Q: The target is 5-carboxymethyl-2-hydroxymuconate isomerase from Betaproteobacteria, and the binder is a 120-residue nanobody.

Target sequence: MPHLSLEYTQNLNGFDAAKALRGLGQAMFDSGLFGESDIKSRAQCLATYLIGTTDTDTAFAHVQVSLLSGRSDEQKKRLGAQLIAALQATLPAGHGPVQLTVDVRDMDRDCYAKQVLPA

Starting design: QVQLVESGGGMVQPGGSLRLSCAASGFEEDIFMMSWVRRAPGKGPEWVSTIVFFIDFTSYADSVKGRFTISRDNAKNTLYLQMNSLKPEDTALYYCATGIFPDNPDNAHWGQGTQVTVSS

Folding the sequences together gives this model.
Amino acid sequence: MPHLSLEYTQNLNGFDAAKALRGLGQAMFDSGLFGESDIKSRAQCLATYLIGTTDTDTAFAHVQVSLLSGRSDEQKKRLGAQLIAALQATLPAGHGPVQLTVDVRDMDRDCYAKQVLPA
Amino acid sequence: QVQLVESGGGMVQPGGSLRLSCAASGFEEDIFMMSWVRRAPGKGPEWVSTIVFFIDFTSYADSVKGRFTISRDNAKNTLYLQMNSLKPEDTALYYCATGIFPDNPDNAHWGQGTQVTVSS
């Protein structure tokens, strides 16, 4: 049920997106809010990006988490902090200036659909 | 008003140790994490370590794992970085930083920095 999307700029030289998703997924699980197999994550490297109107040198990485509604604001704040810390830990040596952000959003619990097709 | 003051820097030979401190004041509530960041001569910023207060979680850049330890003292509102087995590559200006999550993370507050120099 939770979905995590990571977008990062290609000027983050040496960034290992697979390692980042493993670290972010572990933080999601360690939060205690989700079953492990329910956590689904993906990453996209951005070839075209800009900060402000002119800055193409500063990198950024953005994580968006969509989770089912009903968690408190405090639970979502704690999750955001865990995810920022996990994302920081994946930064390559010499990463230079980078902005890291996390957005935690509710999905409407009554409108979420899921089906599992076993092996 | 929020203030962060780093101290404890200095000159040390390779293999030596230093303990950095960051005195934080003016924070009311909702400070969930603090970080150490460094800037070596001629280089951009490099994240060093983060502590997340409410879960007692710590994380470190690969380059410092096993050598540096981040900690805090809630009673004194002070953040620490114990640096052991120092290398010339650790020479940098070290800053502590906070994120205030109700505000945009881009509005992080920074200290003035404390210089660490590792040389023979």

How does the starting design sit on the target?

A: It lies along a helix and the loop that follows. The binder's CDR1 residues F32 and M33 rest against target K77 and I84. In CDR2, F54, I55 and F57 cover target R78, A81, Q82 and A85, while T50 hydrogen-bonds to Q88. F101 in CDR3 meets target A81 and I84. From the framework, P45 and W47 reach target Q88, A89 and the H95 to P97 loop, and D62 forms a salt bridge with target K19.

Numbering is sequential along each chain, without an antibody scheme. These structures and all the outcomes, however plausible, are computed rather than measured. Each design is made from the best so far, called the template.

Q: What does F32S+P105L do?

A: F32 lies against target K77, while P105 in CDR3 has no lasting contact. The design ranks far worse and cannot be placed reliably on the target. Losing the aromatic ring may be responsible, but so may a change in CDR3 shape without its proline.

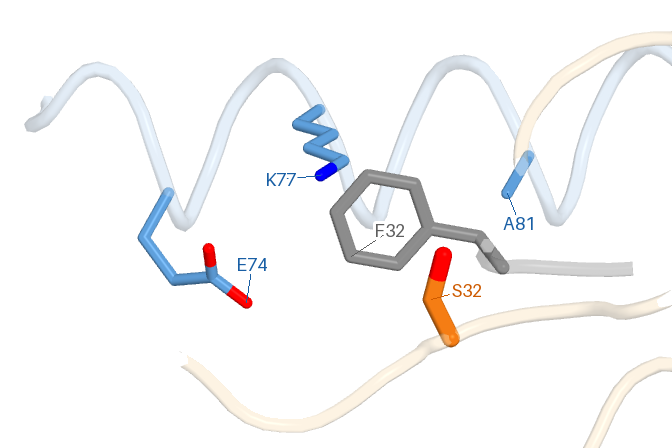
F32S is shown near target E74, K77 and A81, with the old side chain gray, the new one orange and target residues blue. Here and below, any dashes link polar atoms that lie close in one sampled model; the discussion ignores those that don't recur across predictions.

Q: And F101L?

A: F101 covers target A81 and I84. The edit is predicted to be deleterious, and the binding mode becomes uncertain. Leucine is still hydrophobic, so the ring's size or flat shape probably matters.

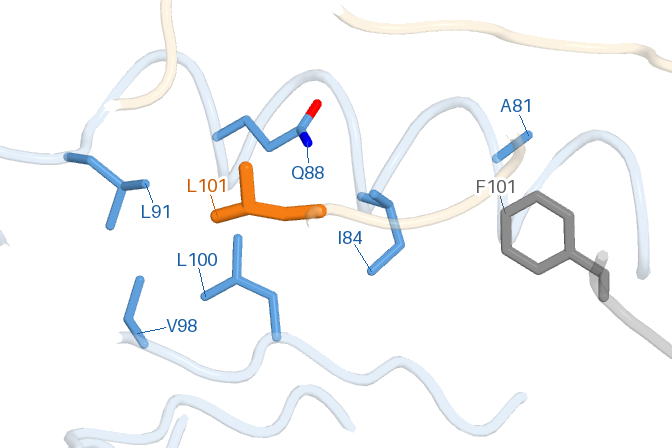
F101L is overlaid on the earlier design's pose, near target A81, I84 and Q88.

Q: How does S35A+F54M+I55V fare?

A: S35 grazes target Q88, F54 contacts R78 and A81 with a backbone hydrogen bond to R78, and I55 meets Q82. The combination is predicted to be neutral, so the template stays. M54 keeps the hydrogen bond and lies against target K77 and R78, while V55 touches R78 and Q82. Binder F32 moves from K77 to A81, and F101 picks up K77. The contacts seem to be rearranged without net gain.

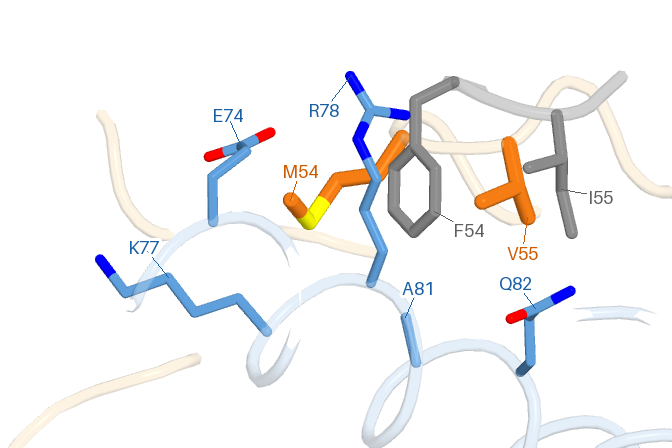
F54M+I55V is shown with target K77, R78, A81 and Q82.

Q: What about I55L alone?

A: I55 rests on target Q82. This design ranks about the same and is not kept. Leucine reaches target R78 as well as Q82, which suggests that a little more nonpolar contact with these polar side chains is worth little here.

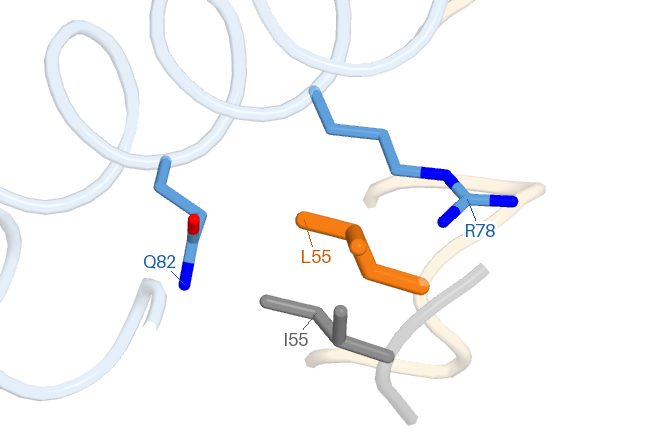
I55L is shown beside target R78 and Q82.

Q: What happens with I55D+D56G+F57Y?

A: I55 touches target Q82, D56 has no regular partner, and F57 covers A85. The design ranks better and becomes the template. D55 now hydrogen-bonds to Q82 and Y57 stays on A85, although F54 loses its backbone bond to R78. A polar partner may suit the glutamine's amide, and glycine may ease the CDR2 turn, but no edit can be credited separately.

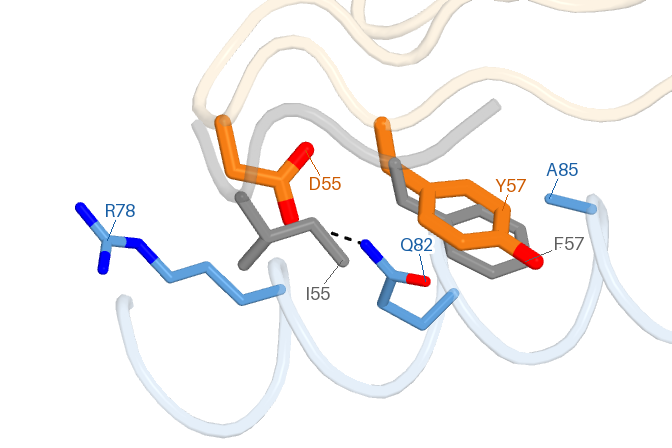
I55D+F57Y is shown with target R78, Q82 and A85.

Q: What does V52I do on that template?

A: V52, in CDR2, only brushes target A81, Q82 and A85. The edit is expected to enhance affinity and is carried forward. Isoleucine settles against those same residues. Its extra carbon probably fills space left over the small alanines.

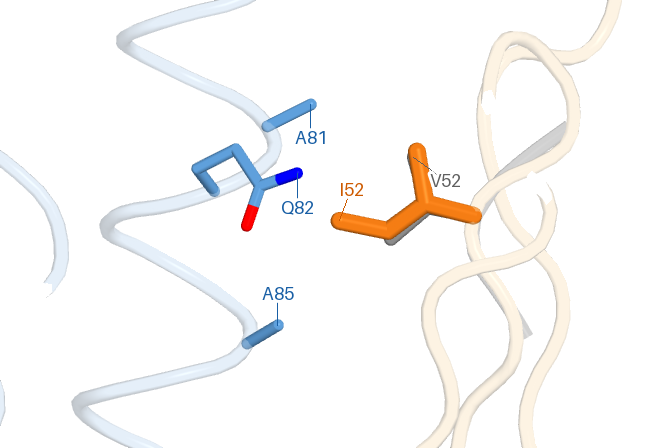
V52I is shown facing target A81, Q82 and A85.

Q: And I31E?

A: I31 sits in CDR1 without a persistent target contact. The design ranks far lower, with no dependable placement. The contacts do not explain this. One possibility is that another negative charge after the binder's E28, E29 and D30 disturbs the loop.

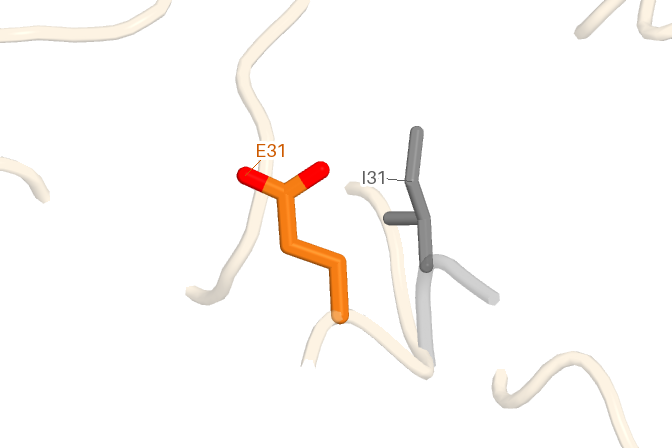
I31E is shown with no target residue close enough to be drawn.

Q: How about Y57D?

A: Y57 lies over target A85. This edit is expected to reduce affinity. Aspartate makes no lasting contact, and binder I52 loses its hold on A81. A short, charged side chain is probably a poor cover for alanine's methyl group and may unsettle its neighbours.

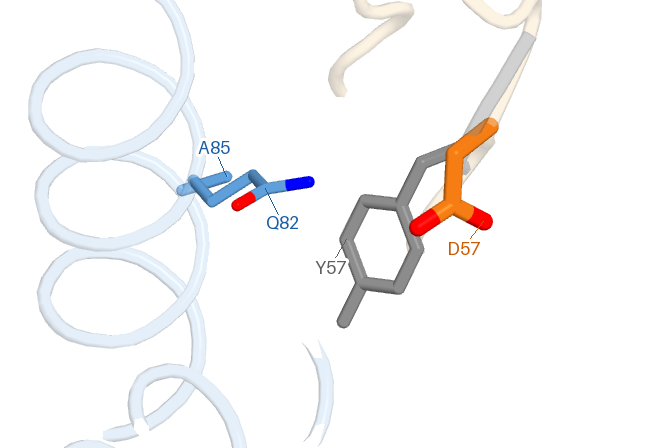
Y57D is shown near target Q82 and A85.

Q: And Y57P at the same position?

A: The template again has Y57 against target A85. With proline, the design ranks far worse. That contact disappears, the binder shifts, and D55 loses its hydrogen bond to target Q82. Proline restricts the backbone and lacks an amide hydrogen, so it likely distorts CDR2 in addition to removing the aromatic ring.

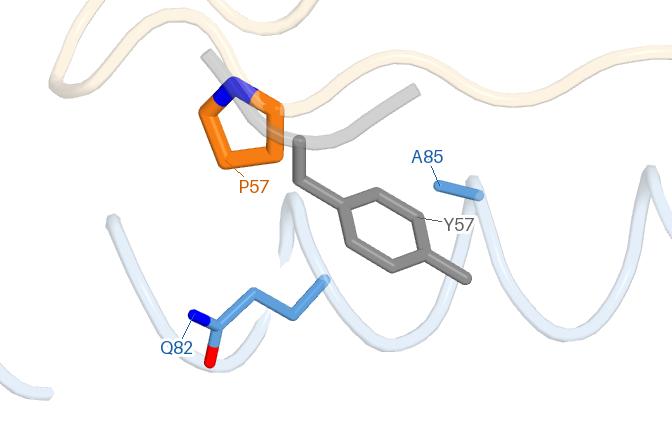
Y57P is shown near target Q82 and A85.

Q: What comes of I52W?

A: I52 fits against target A81, Q82 and A85. The edit is predicted to be strongly deleterious, leaving no trustworthy arrangement of the complex. Taken with valine, this suggests a size limit: valine underfills the space, isoleucine fits, and tryptophan is too bulky.

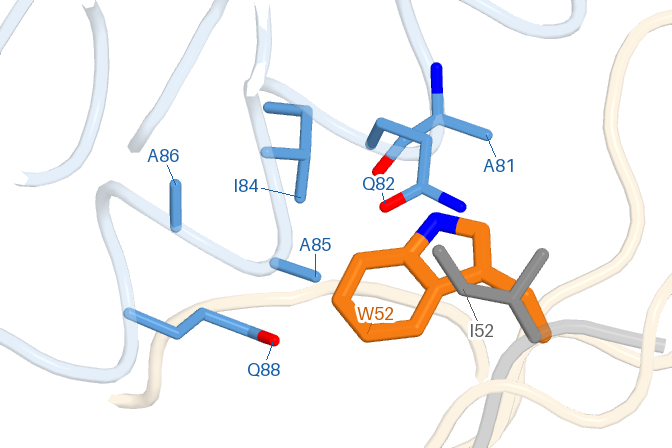
I52W is overlaid on the earlier design's pose, near target A81, Q82, I84 and A85.

Q: What about M33L+F53I?

A: M33 contacts target I84, while F53 in CDR2 has no consistent contact. The design ranks higher and is the new template. L33 stays on I84, and binder F32 gains A81 and I84. Meanwhile, the D55 bond to Q82 and the Y57 contact with A85 are lost. Closer hydrophobic packing by CDR1 may outweigh those losses, though either edit could be responsible.

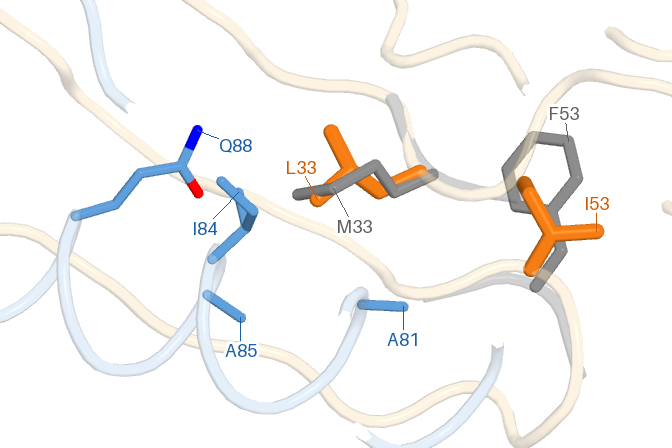
M33L+F53I is shown with target A81, I84, A85 and Q88.

Q: How does I52V+I100D+F101L compare?

A: I52 meets target A81, Q82 and A85. In CDR3, I100 has no stable contact, and F101 in this template leans on target K77. The design ranks far lower, and its position on the target is unresolved. V52 and L101 are each less favoured in earlier comparisons, so both plausibly contribute. The effect of the new charge is not isolated.

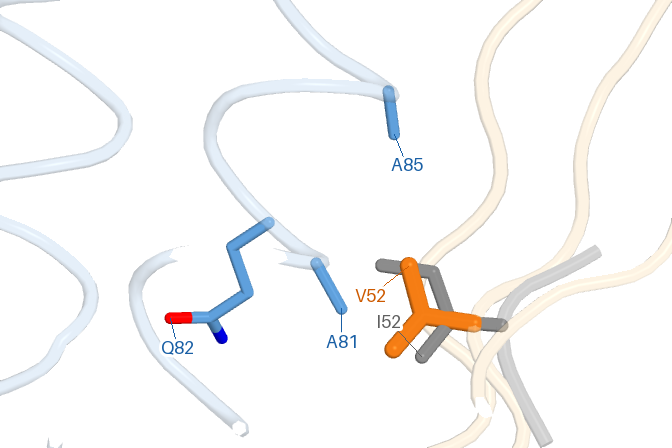
I52V is shown beside target A81, Q82 and A85.

Q: What does T50Y+S59Y do?

A: Both are in CDR2, where T50 hydrogen-bonds to and nestles against target Q88, and S59 skims A85. The pair is expected to reduce affinity greatly, and no convincing complex emerges. Large rings in place of small side chains may crowd the helix, though the blame cannot be divided.

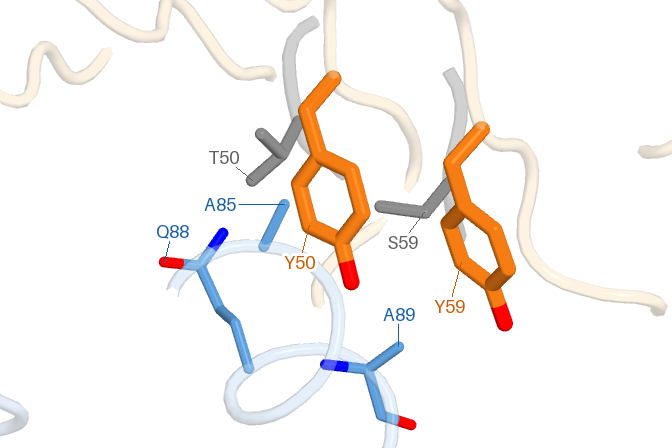
T50Y+S59Y is shown with target A85, Q88 and A89.

Q: And F32I+F54V+D55K?

A: F32 covers target A81 and I84, F54 lies along R78 and Q82, and D55 is just within reach of Q82. This design ranks far worse and has no reliable binding mode. Both rings are lost, and lysine may be repelled by target R78. Any of these changes could matter.

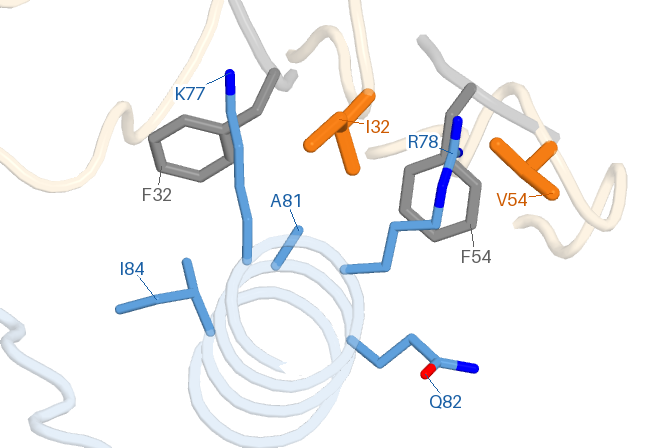
F32I+F54V is shown with target K77, R78, A81, Q82 and I84.

Q: What about F32R by itself?

A: F32 sits on target A81 and I84. The edit is predicted to be strongly deleterious, and the binder's placement becomes uncertain. Arginine would bring a positive charge to a nonpolar patch beside target K77, which probably suits phenylalanine much better. That also fits the combinations containing serine or isoleucine here.

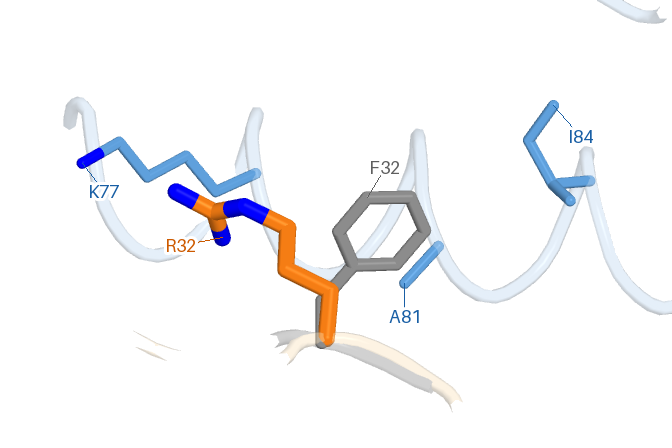
F32R is overlaid on the earlier design's pose, near target K77, A81 and I84.

Q: How does F54N fare?

A: F54 rests along target R78 and Q82. The design ranks lower. Asparagine keeps no steady hold on the target, although binder Y57 regains A85. Since methionine is tolerated in an earlier combination, this position likely needs a sizeable nonpolar group against the carbon stems of those target side chains.

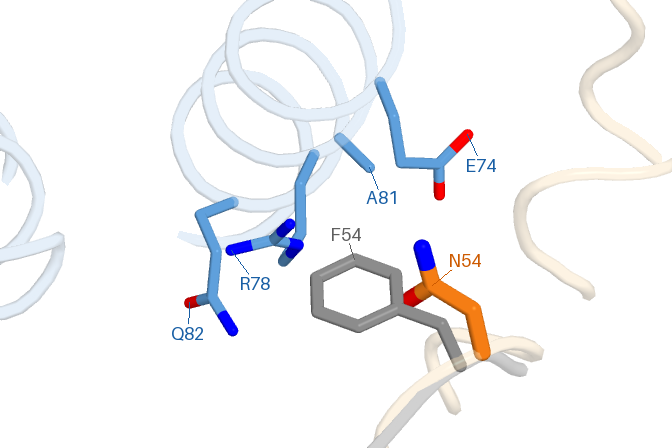
F54N is shown with target E74, R78, A81 and Q82.

Q: And T50K?

A: T50 touches and hydrogen-bonds to target Q88. Lysine is expected to reduce affinity sharply, and the complex cannot be modelled with confidence. As with tyrosine here, the likely problem is too little room, perhaps compounded by burying a charge.

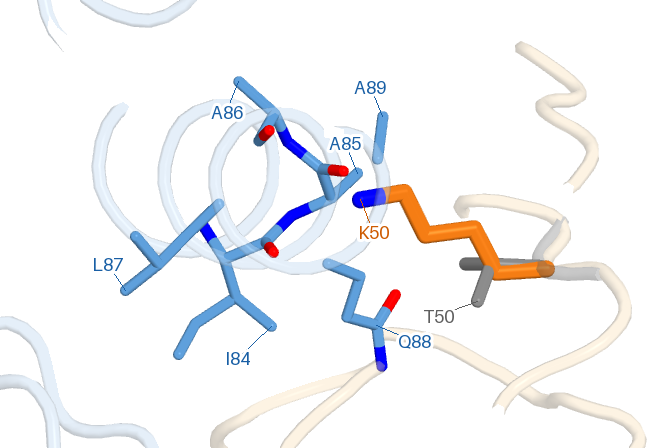
T50K is overlaid on the earlier design's pose, near target I84, A85, Q88 and A89.

Q: Which design is best overall?

A: It is the template carrying M33L+V52I+F53I+I55D+D56G+F57Y. It ranks far better than the start, and its interface is predicted with moderate confidence.

Final design: QVQLVESGGGMVQPGGSLRLSCAASGFEEDIFLMSWVRRAPGKGPEWVSTIIIFDGYTSYADSVKGRFTISRDNAKNTLYLQMNSLKPEDTALYYCATGIFPDNPDNAHWGQGTQVTVSS

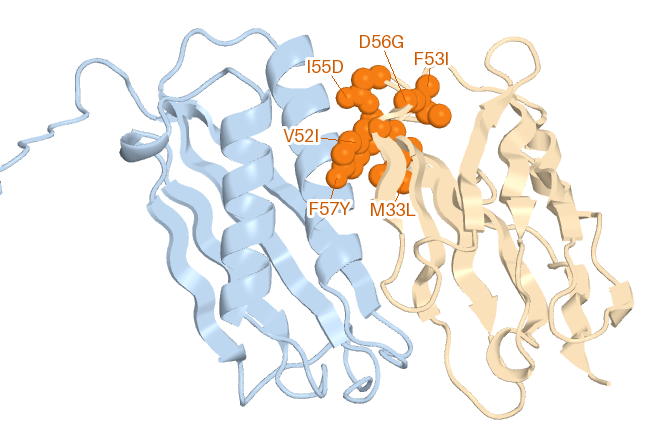
The whole final complex is shown with the target pale blue, the binder pale orange and side chains that differ from the start as orange spheres.

Q: What does this target want from a binder?

A: The predictions favour closely fitted hydrophobic cover for target A81, I84 and A85. On the binder, that means phenylalanine at 32, a nonpolar residue such as leucine at 33, and isoleucine at 52. They also favour phenylalanine at 101, beside target K77, and a large nonpolar side chain at 54, along R78 and Q82.

Target Q88 is served by small hydrogen-bonding residues, the binder's S35 and T50. Framework P45, E46 and W47 hydrogen-bond to the target's G94 to G96 loop, and W47 also covers Q88 and A89, though no edit tests them. Binder position 55 accepts several kinds of side chain, while 57 fares best as an aromatic.

The predictions argue against bulky replacements at binder positions 50 and 52, arginine at 32, asparagine at 54, leucine at 101, and aspartate or proline at 57. They also disfavour glutamate at 31, so a position without target contacts is not necessarily free to change.